The nanobody covered a helical face of Protein FAM136A, where a hydrophobic patch of leucine, valine and phenylalanine side chains lay within a rim rich in glutamine.

Target sequence: MTDPQARLQAAVTTCMDKLDRAYIRKLSKNAYSCMAACHDHSSYTSQDVQQCVGACSTGLQEINALISNELQYFQNRLQRCQQSCEDEVRDTQAKAGGGKPDPSQQAKLQGIYDKCVGKCVDTHLPLVNAMEAKLAGECKKRL

Starting nanobody: QVQLQESGGGLVQAGGSLRLSCAASGNILLPFIMGWYRQAPGKEREFVAAITINGITNYADSVKGRFTISRDNAKNTVYLQMNSLKPEDTAVYYCASGGGDYWGQGTQVTVSS

A model of the two together, with the target as the first chain:
Amino acid sequence: MTDPQARLQAAVTTCMDKLDRAYIRKLSKNAYSCMAACHDHSSYTSQDVQQCVGACSTGLQEINALISNELQYFQNRLQRCQQSCEDEVRDTQAKAGGGKPDPSQQAKLQGIYDKCVGKCVDTHLPLVNAMEAKLAGECKKRL
Amino acid sequence: QVQLQESGGGLVQAGGSLRLSCAASGNILLPFIMGWYRQAPGKEREFVAAITINGITNYADSVKGRFTISRDNAKNTVYLQMNSLKPEDTAVYYCASGGGDYWGQGTQVTVSS
């Protein structure tokens, strides 16, 4: 039985690696080449070099911010889903009288929780593809 | 439930260094963003640093250049290397998932003059 947490982690990690290999390394290389070229101008003052260097990284900074925002949005959705699973377990325990569960009851509660978390993952796995496509589009705009 | 356990706090003289660790565990969906917050006595918690699963970092202005956040995804562990510590860095440091929805118990950092 595949661990839902591991499946989701693998999907997000793969998404980030695909974006890195296809786009972000190129953006980084271009930014560093641009920064290096800023230092070739014998007529530049120190302030001119600093301003030149700053302009080279704007696109990469924007992409990093977009990635962070998408990851935070995705994490917030998952945390809300997980909290709903915790509530389901709490509600089920309350219906059974609210006492300390014995081992059989504990196994049932764990089963309810695990099934609920599995649904959270199933619901959110397709959204990783949408996140990848959106971020790829944003990267392409800046290449 | 997410369990976050901080370690590495302590007493250090100004100018010194400490390295904080935070291990994430439990039956949870992976925290794609992890970070550190701190709370000094009588003040609200403030953001210190965060790192995404793919290594993107963000720092509070007050710690840029002095603190470095890193993570080991295989261990679900986040580190905060704190250099050039100042007395105003004295606080309880909390490891957090995402925007602070899951928190550890905190570890005390005290920087003496």

Every structure and outcome here was computed, and none was measured in an assay. Numbering runs sequentially along each chain, without an antibody scheme.

At the start, the binder's CDR1 lay over the patch, CDR2 reached target M16 and the stretch from N64 to L71, and CDR3 met target Q75 and Q79. Each mutant was made from the best design so far, called the parent, and compared with it.

## Mutant 1: position 32

F to A at position 32 was predicted to be far worse than the parent. In CDR1, F32 had nestled among target L8, V12, L71, F74, Q75 and L78, with a backbone hydrogen bond to Q75. The mutant could not be placed reliably, probably because a methyl group fills too little of this hydrophobic site.

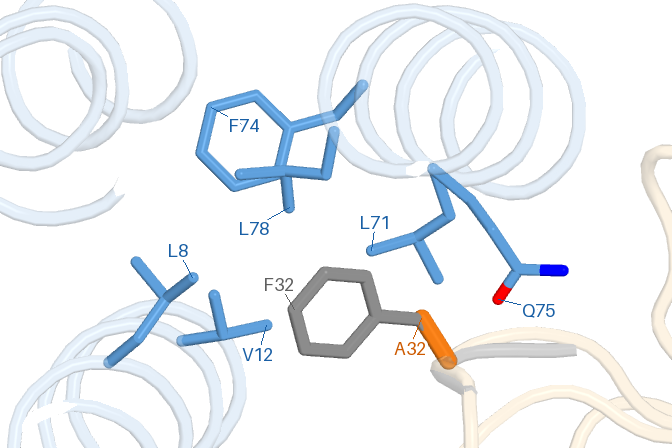
F to A at position 32, laid onto the parent's pose, with the old side chain gray, the new one orange and target L8, V12, L71, F74, Q75 and L78 blue. The close-ups each come from a single predicted structure, whose polar contacts are dashed; only those that persist from model to model count as bonds in the text.

## Mutant 2: position 56

With I to F at position 56, predicted binding deteriorated. This CDR2 side chain left target N64 and I67 for M16, D20 and I24. The pose shifted, and despite new contacts elsewhere, binder F32 lost its packing against target L71 and Q75. The larger ring may have found room only by moving the whole nanobody.

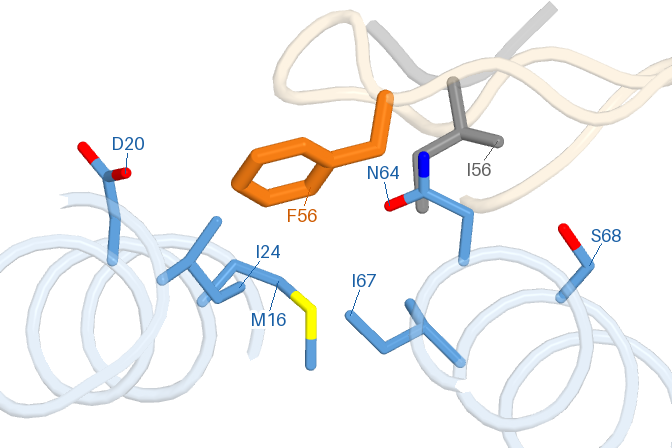
I to F at position 56, with target M16, D20, I24, N64 and I67.

## Mutant 3: positions 27, 29, 54 and 98

The form with N to M at position 27, L to F at 29, N to L at 54 and G to Y at 98 performed far worse than the parent in the prediction. Binder N27, L29 and N54 had rested on target Y113, L78 and M16 respectively, while G98 grazed target Q75. No dependable pose emerged. Added bulk across the loops may have spoiled the fit.

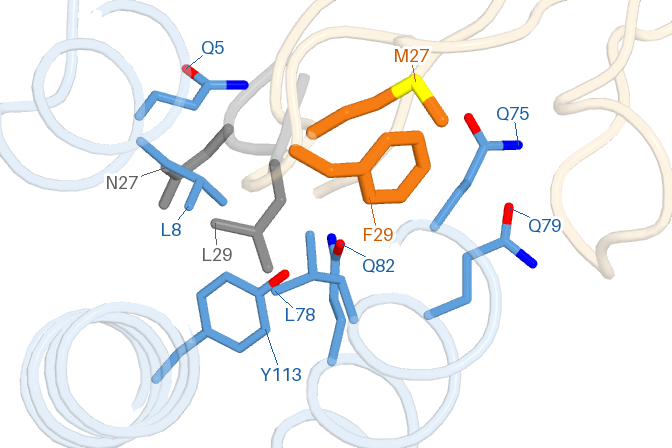
L to F at position 29 and N to M at 27, with target L78, Q82 and Y113.

## Mutant 4: positions 29, 31, 32 and 98

Relative to the parent, L to S at position 29, P to H at 31, F to L at 32 and G to N at 98 sharply lowered predicted affinity. Binder L29 and F32 had both covered target L78, while positions 31 and 98 only brushed target Q75. The mutant had no trustworthy pose, and blame cannot be assigned to any one substitution.

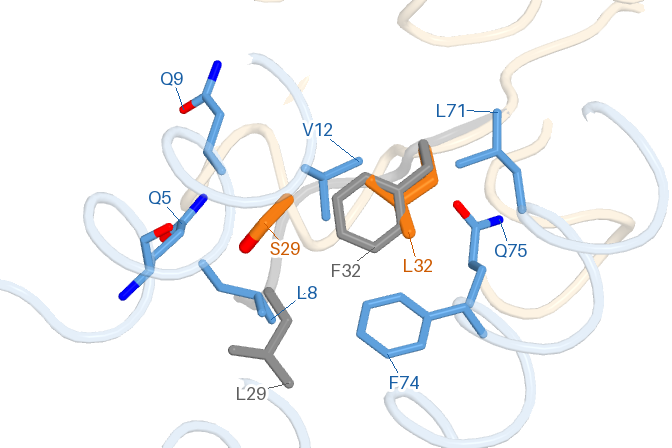
F to L at position 32 and L to S at 29, laid onto the parent's pose near target L8, V12 and F74.

## Mutant 5: position 53

I to L at position 53 was computed to be far worse than the parent. In CDR2, I53 had lightly touched target Q9, V12, T13, M16 and L71. Leucine settled against V12, and binder N27 lost its packing on target Y113. These small changes do not explain so large a drop.

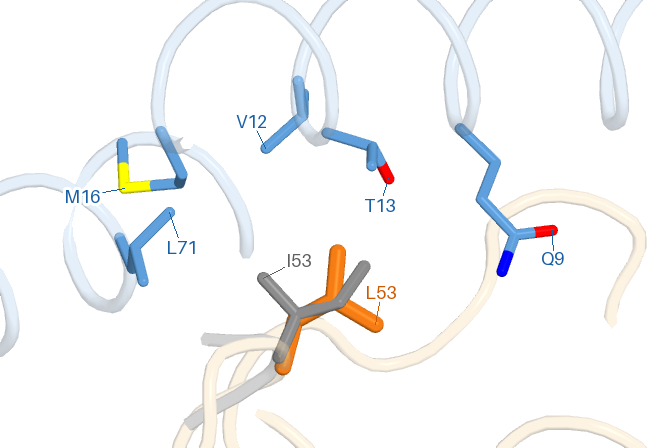
I to L at position 53, with target Q9, V12, T13, M16 and L71.

## Mutant 6: positions 26, 28, 29 and 102

For the variant with G to S at position 26, I to P at 28, L to I at 29 and Y to V at 102, modelled binding deteriorated greatly. The nanobody took a different pose, in which S26 hydrogen-bonded to target Q9, P28 replaced L29 on target L78, and I29 met target Q5, Q82 and V117. Binder V102 lost the tyrosine's contact with target Q79. The new contacts apparently did not make up for the old arrangement.

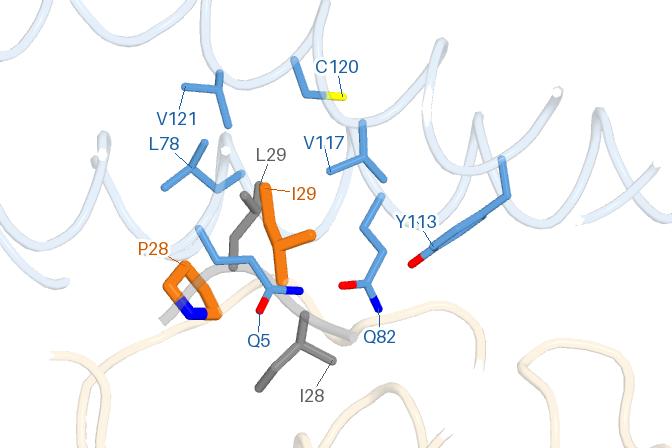
L to I at position 29 and I to P at 28, with target Q5, L78, Q82 and V117.

## Mutant 7: position 28

The form with I to H at position 28 was predicted to perform better than the parent. I28 had made a backbone hydrogen bond to target Q5, which histidine only skimmed. Binder L29 and I53 gained packing on target Q9, but L29 left target L78, and binder S97 lost its hydrogen bond to target Q79. The contacts offer no clear reason for the gain. This mutant became the parent.

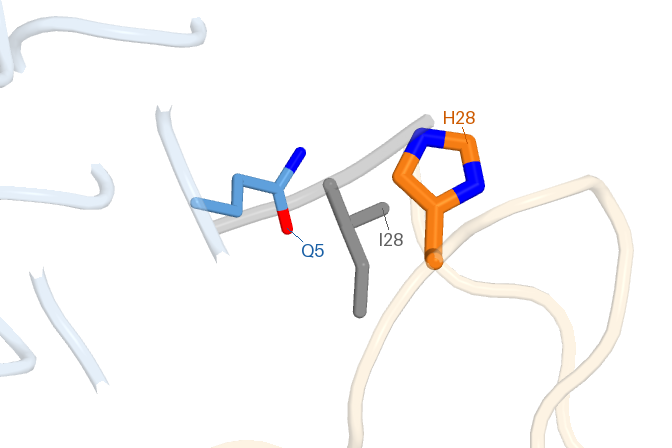
I to H at position 28 beside target Q5, with the old binder laid onto the new pose.

## Mutant 8: position 97

With the new parent as the baseline, S to Y at position 97 lowered predicted affinity. S97, in CDR3, had no lasting contact in this parent. Tyrosine leaned on target Q75 and Q79, but binder D101 lost its packing on Q79 and binder I53 its packing on target Q9. The ring may have displaced more than it added.

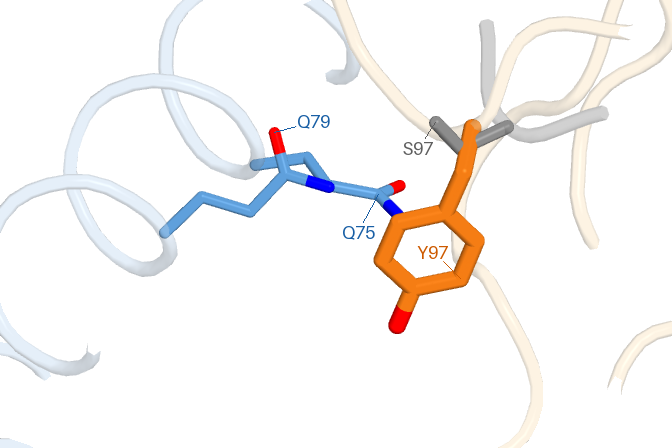
S to Y at position 97, with target Q75 and Q79.

## Mutant 9: positions 53, 98, 101 and 102

I to F at position 53, G to N at 98, D to E at 101 and Y to L at 102 were together predicted to be worse than the parent. Position 53 traded target L71 for V12 and T13, and binder N98 formed hydrogen bonds with target Q72 and Q75. However, target Q79 lost its hydrogen bond from position 101 and its packing from position 102, losses that may have outweighed the gains.

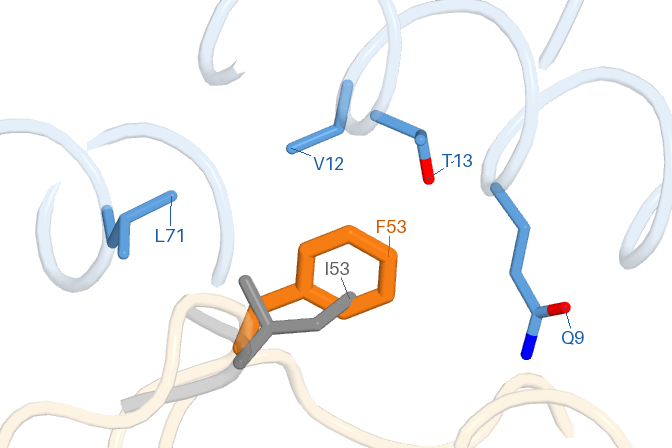
I to F at position 53, with target Q9, V12, T13 and L71.

## Mutant 10: position 32

With F to W at position 32, predicted binding persisted essentially unchanged. Tryptophan kept the contacts with target L8, V12, F74 and Q75 and added L78, while binder D101 lost its packing on target Q79. The site seemed to accept a larger ring without rewarding it, and the parent was retained.

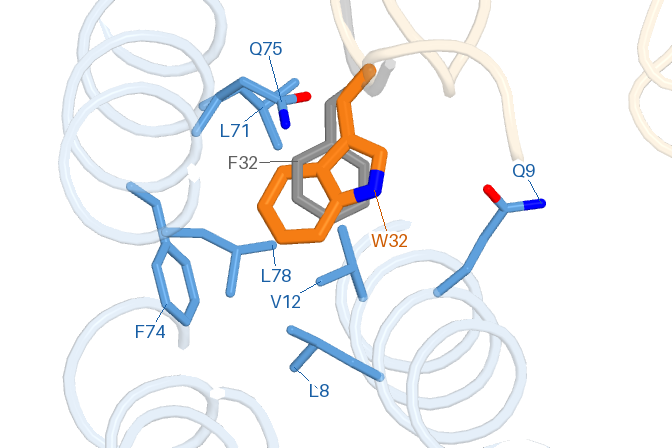
F to W at position 32, with target L8, V12, F74, Q75 and L78.

## Mutant 11: positions 27, 32, 99 and 101

The form with N to S at position 27, F to L at 32, G to K at 99 and D to E at 101 outperformed the parent in the prediction. Where binder N27 had only grazed target D3, S27 hydrogen-bonded to target Q110 and D114 and lay against Y113. Binder L32 held target L8, F74 and Q75 but gave up V12. In CDR3, K99 rested on target Q72, while position 101 released target Q79.

Binder H28 and L29 also gained hydrogen bonds to target Y113 and Q82 respectively. A small hydroxyl side chain plausibly suited this polar edge, although no substitution was tested alone. All four were carried forward.

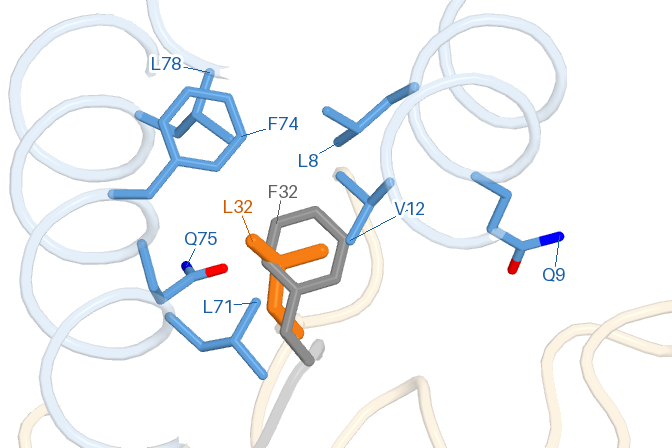
F to L at position 32, with target L8, V12, F74 and Q75.

## Mutant 12: positions 28, 30, 31 and 58

Against that parent, H to P at position 28, L to N at 30, P to L at 31 and N to Y at 58 reduced expected affinity. Position 28 moved from target E86 and Y113 to Q5 and Q9 as the pose shifted. Binder N30 hydrogen-bonded to target Q79, and Y58 to target N64 and S68. Yet binder S27 lost target Q110, Y113 and D114, which suggests that the new bonds came at the expense of a useful anchor.

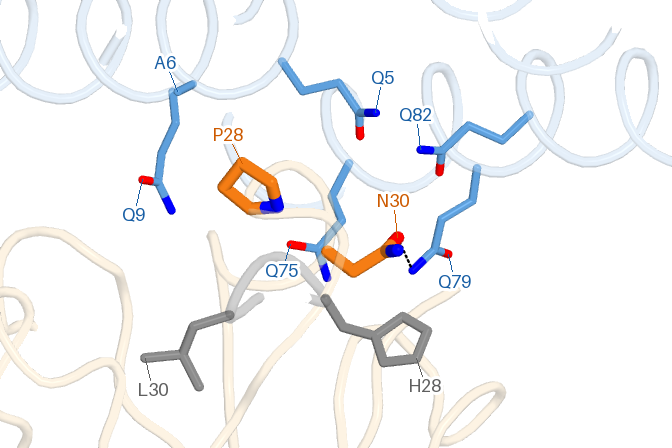
H to P at position 28 and L to N at 30 near target Q5, Q9 and Q79, with the old binder laid onto the new pose.

## Mutant 13: positions 29, 30, 53 and 102

L to F at position 29, L to A at 30, I to K at 53 and Y to S at 102 gave a mutant computed to be far worse than the parent. Binder L29 had sat among target P4, Q5, Q82, V117 and V121, I53 against a surface including target V12 and L71, and Y102 on target Q79. No reliable pose was found. A charge at the largely nonpolar site of position 53 is one possible cause.

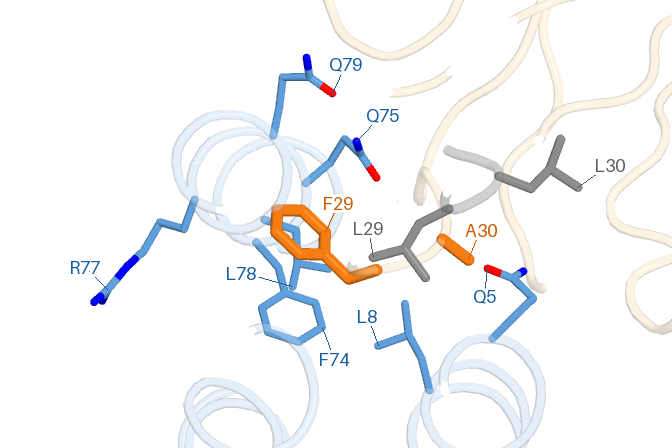
L to F at position 29 and L to A at 30, laid onto the parent's pose near target Q5, L8 and L78.

## Mutant 14: position 31

For the variant with P to G at position 31, modelled binding stayed about the same. Both residues merely brushed target Q75. Elsewhere, gains such as binder L29 on target L78 appeared to balance losses such as the bond from binder S27 to target Q110. Proline's rigidity therefore seemed dispensable, but the substitution was not kept.

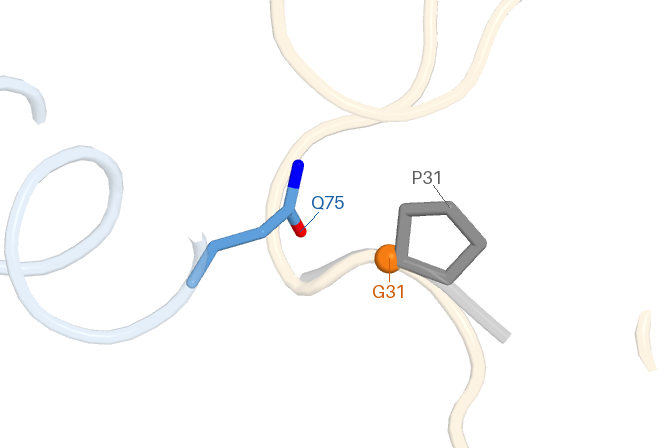
P to G at position 31, with target Q75.

## Mutant 15: positions 28, 29, 54 and 102

The form with H to M at position 28, L to Y at 29, N to I at 54 and Y to Q at 102 was predicted to perform far worse than the parent. Binder M28 reached target V117, but Y29 abandoned leucine's hydrophobic partners and lay on target Q79 and Q82. Position 54 stayed on target M16, while Q102 scarcely reached Q79. Binder S27 also lost its bonds to target Q110 and D114. Tyrosine may have been too large or polar for the site of L29.

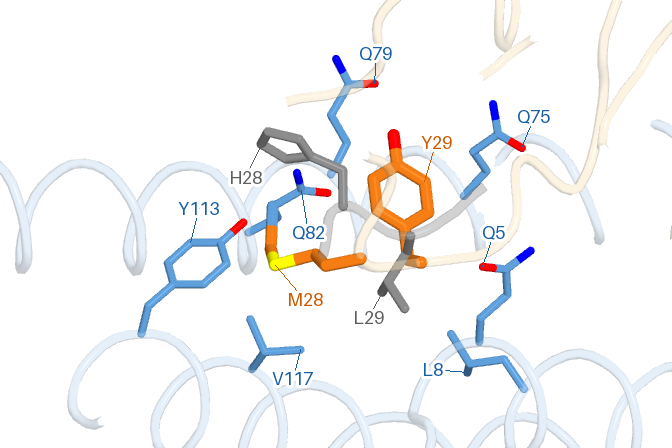
L to Y at position 29 and H to M at 28, with target Q79, Q82, Y113 and V117.

## Mutant 16: position 31

With the parent as the baseline, P to F at position 31 raised predicted affinity. Proline had hardly touched target Q75, whereas phenylalanine packed against target Q5, L8 and Q9 and made a backbone hydrogen bond to Q75. Binder L29 gained target L8, and L30 gained target Q75 and L78, although the hydrogen bonds from binder S27 to target Q110 and from binder H28 to target Y113 disappeared. The ring probably covered underused surface and helped seat its neighbours. This substitution was kept.

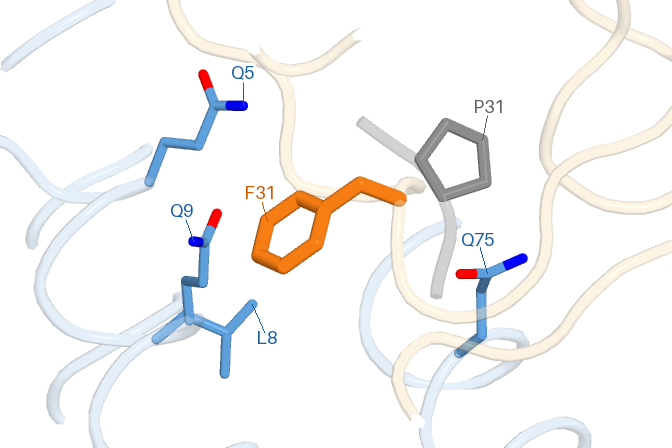
P to F at position 31, with target Q5, L8, Q9 and Q75.

## What the predictions favored

Mutant 16 was the best design overall, predicted to bind far better than the start and modelled with a confident interface. It carried N to S at position 27, I to H at 28, P to F at 31, F to L at 32, G to K at 99 and D to E at 101.

Final nanobody: QVQLQESGGGLVQAGGSLRLSCAASGSHLLFLIMGWYRQAPGKEREFVAAITINGITNYADSVKGRFTISRDNAKNTVYLQMNSLKPEDTAVYYCASGKGEYWGQGTQVTVSS

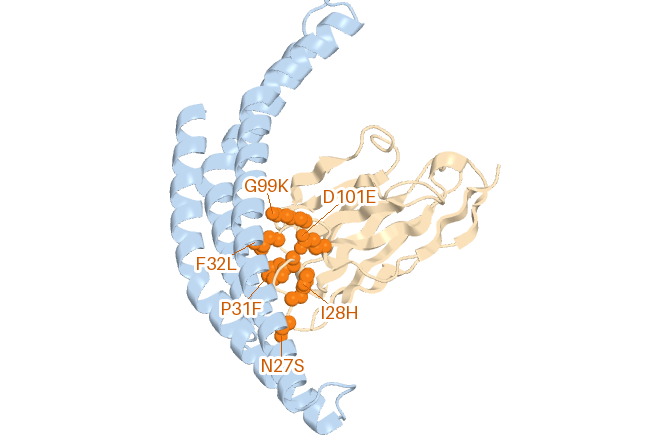
The whole final complex, with the target pale blue, the binder pale orange and the side chains that differ from the start as orange spheres.

The predictions favored a hydrophobic run at binder positions 29 to 33, spread over target L8, V12, L71, F74 and L78 and tied to Q75 by backbone hydrogen bonds. Position 31 did best with phenylalanine. Position 32 needed nonpolar bulk: phenylalanine and tryptophan were comparable, leucine served in the final combination, and alanine fared far worse.

Around that core, the preferred design placed a small polar S27 by target Y113 and D114, isoleucines at binder positions 53 and 56, and E101 and Y102 along the polar rim of target Q79, Q83 and E86. Histidine was favored over isoleucine at position 28, for reasons the contacts left unclear.

The predictions argued against leucine at position 53, phenylalanine at 56 and tyrosine at 97. Every mutant that replaced binder L29 or Y102 also lost ground, though always alongside other substitutions. New contacts alone were a poor guide, and the mutants that gained them while moving the nanobody's overall pose were predicted to bind less well.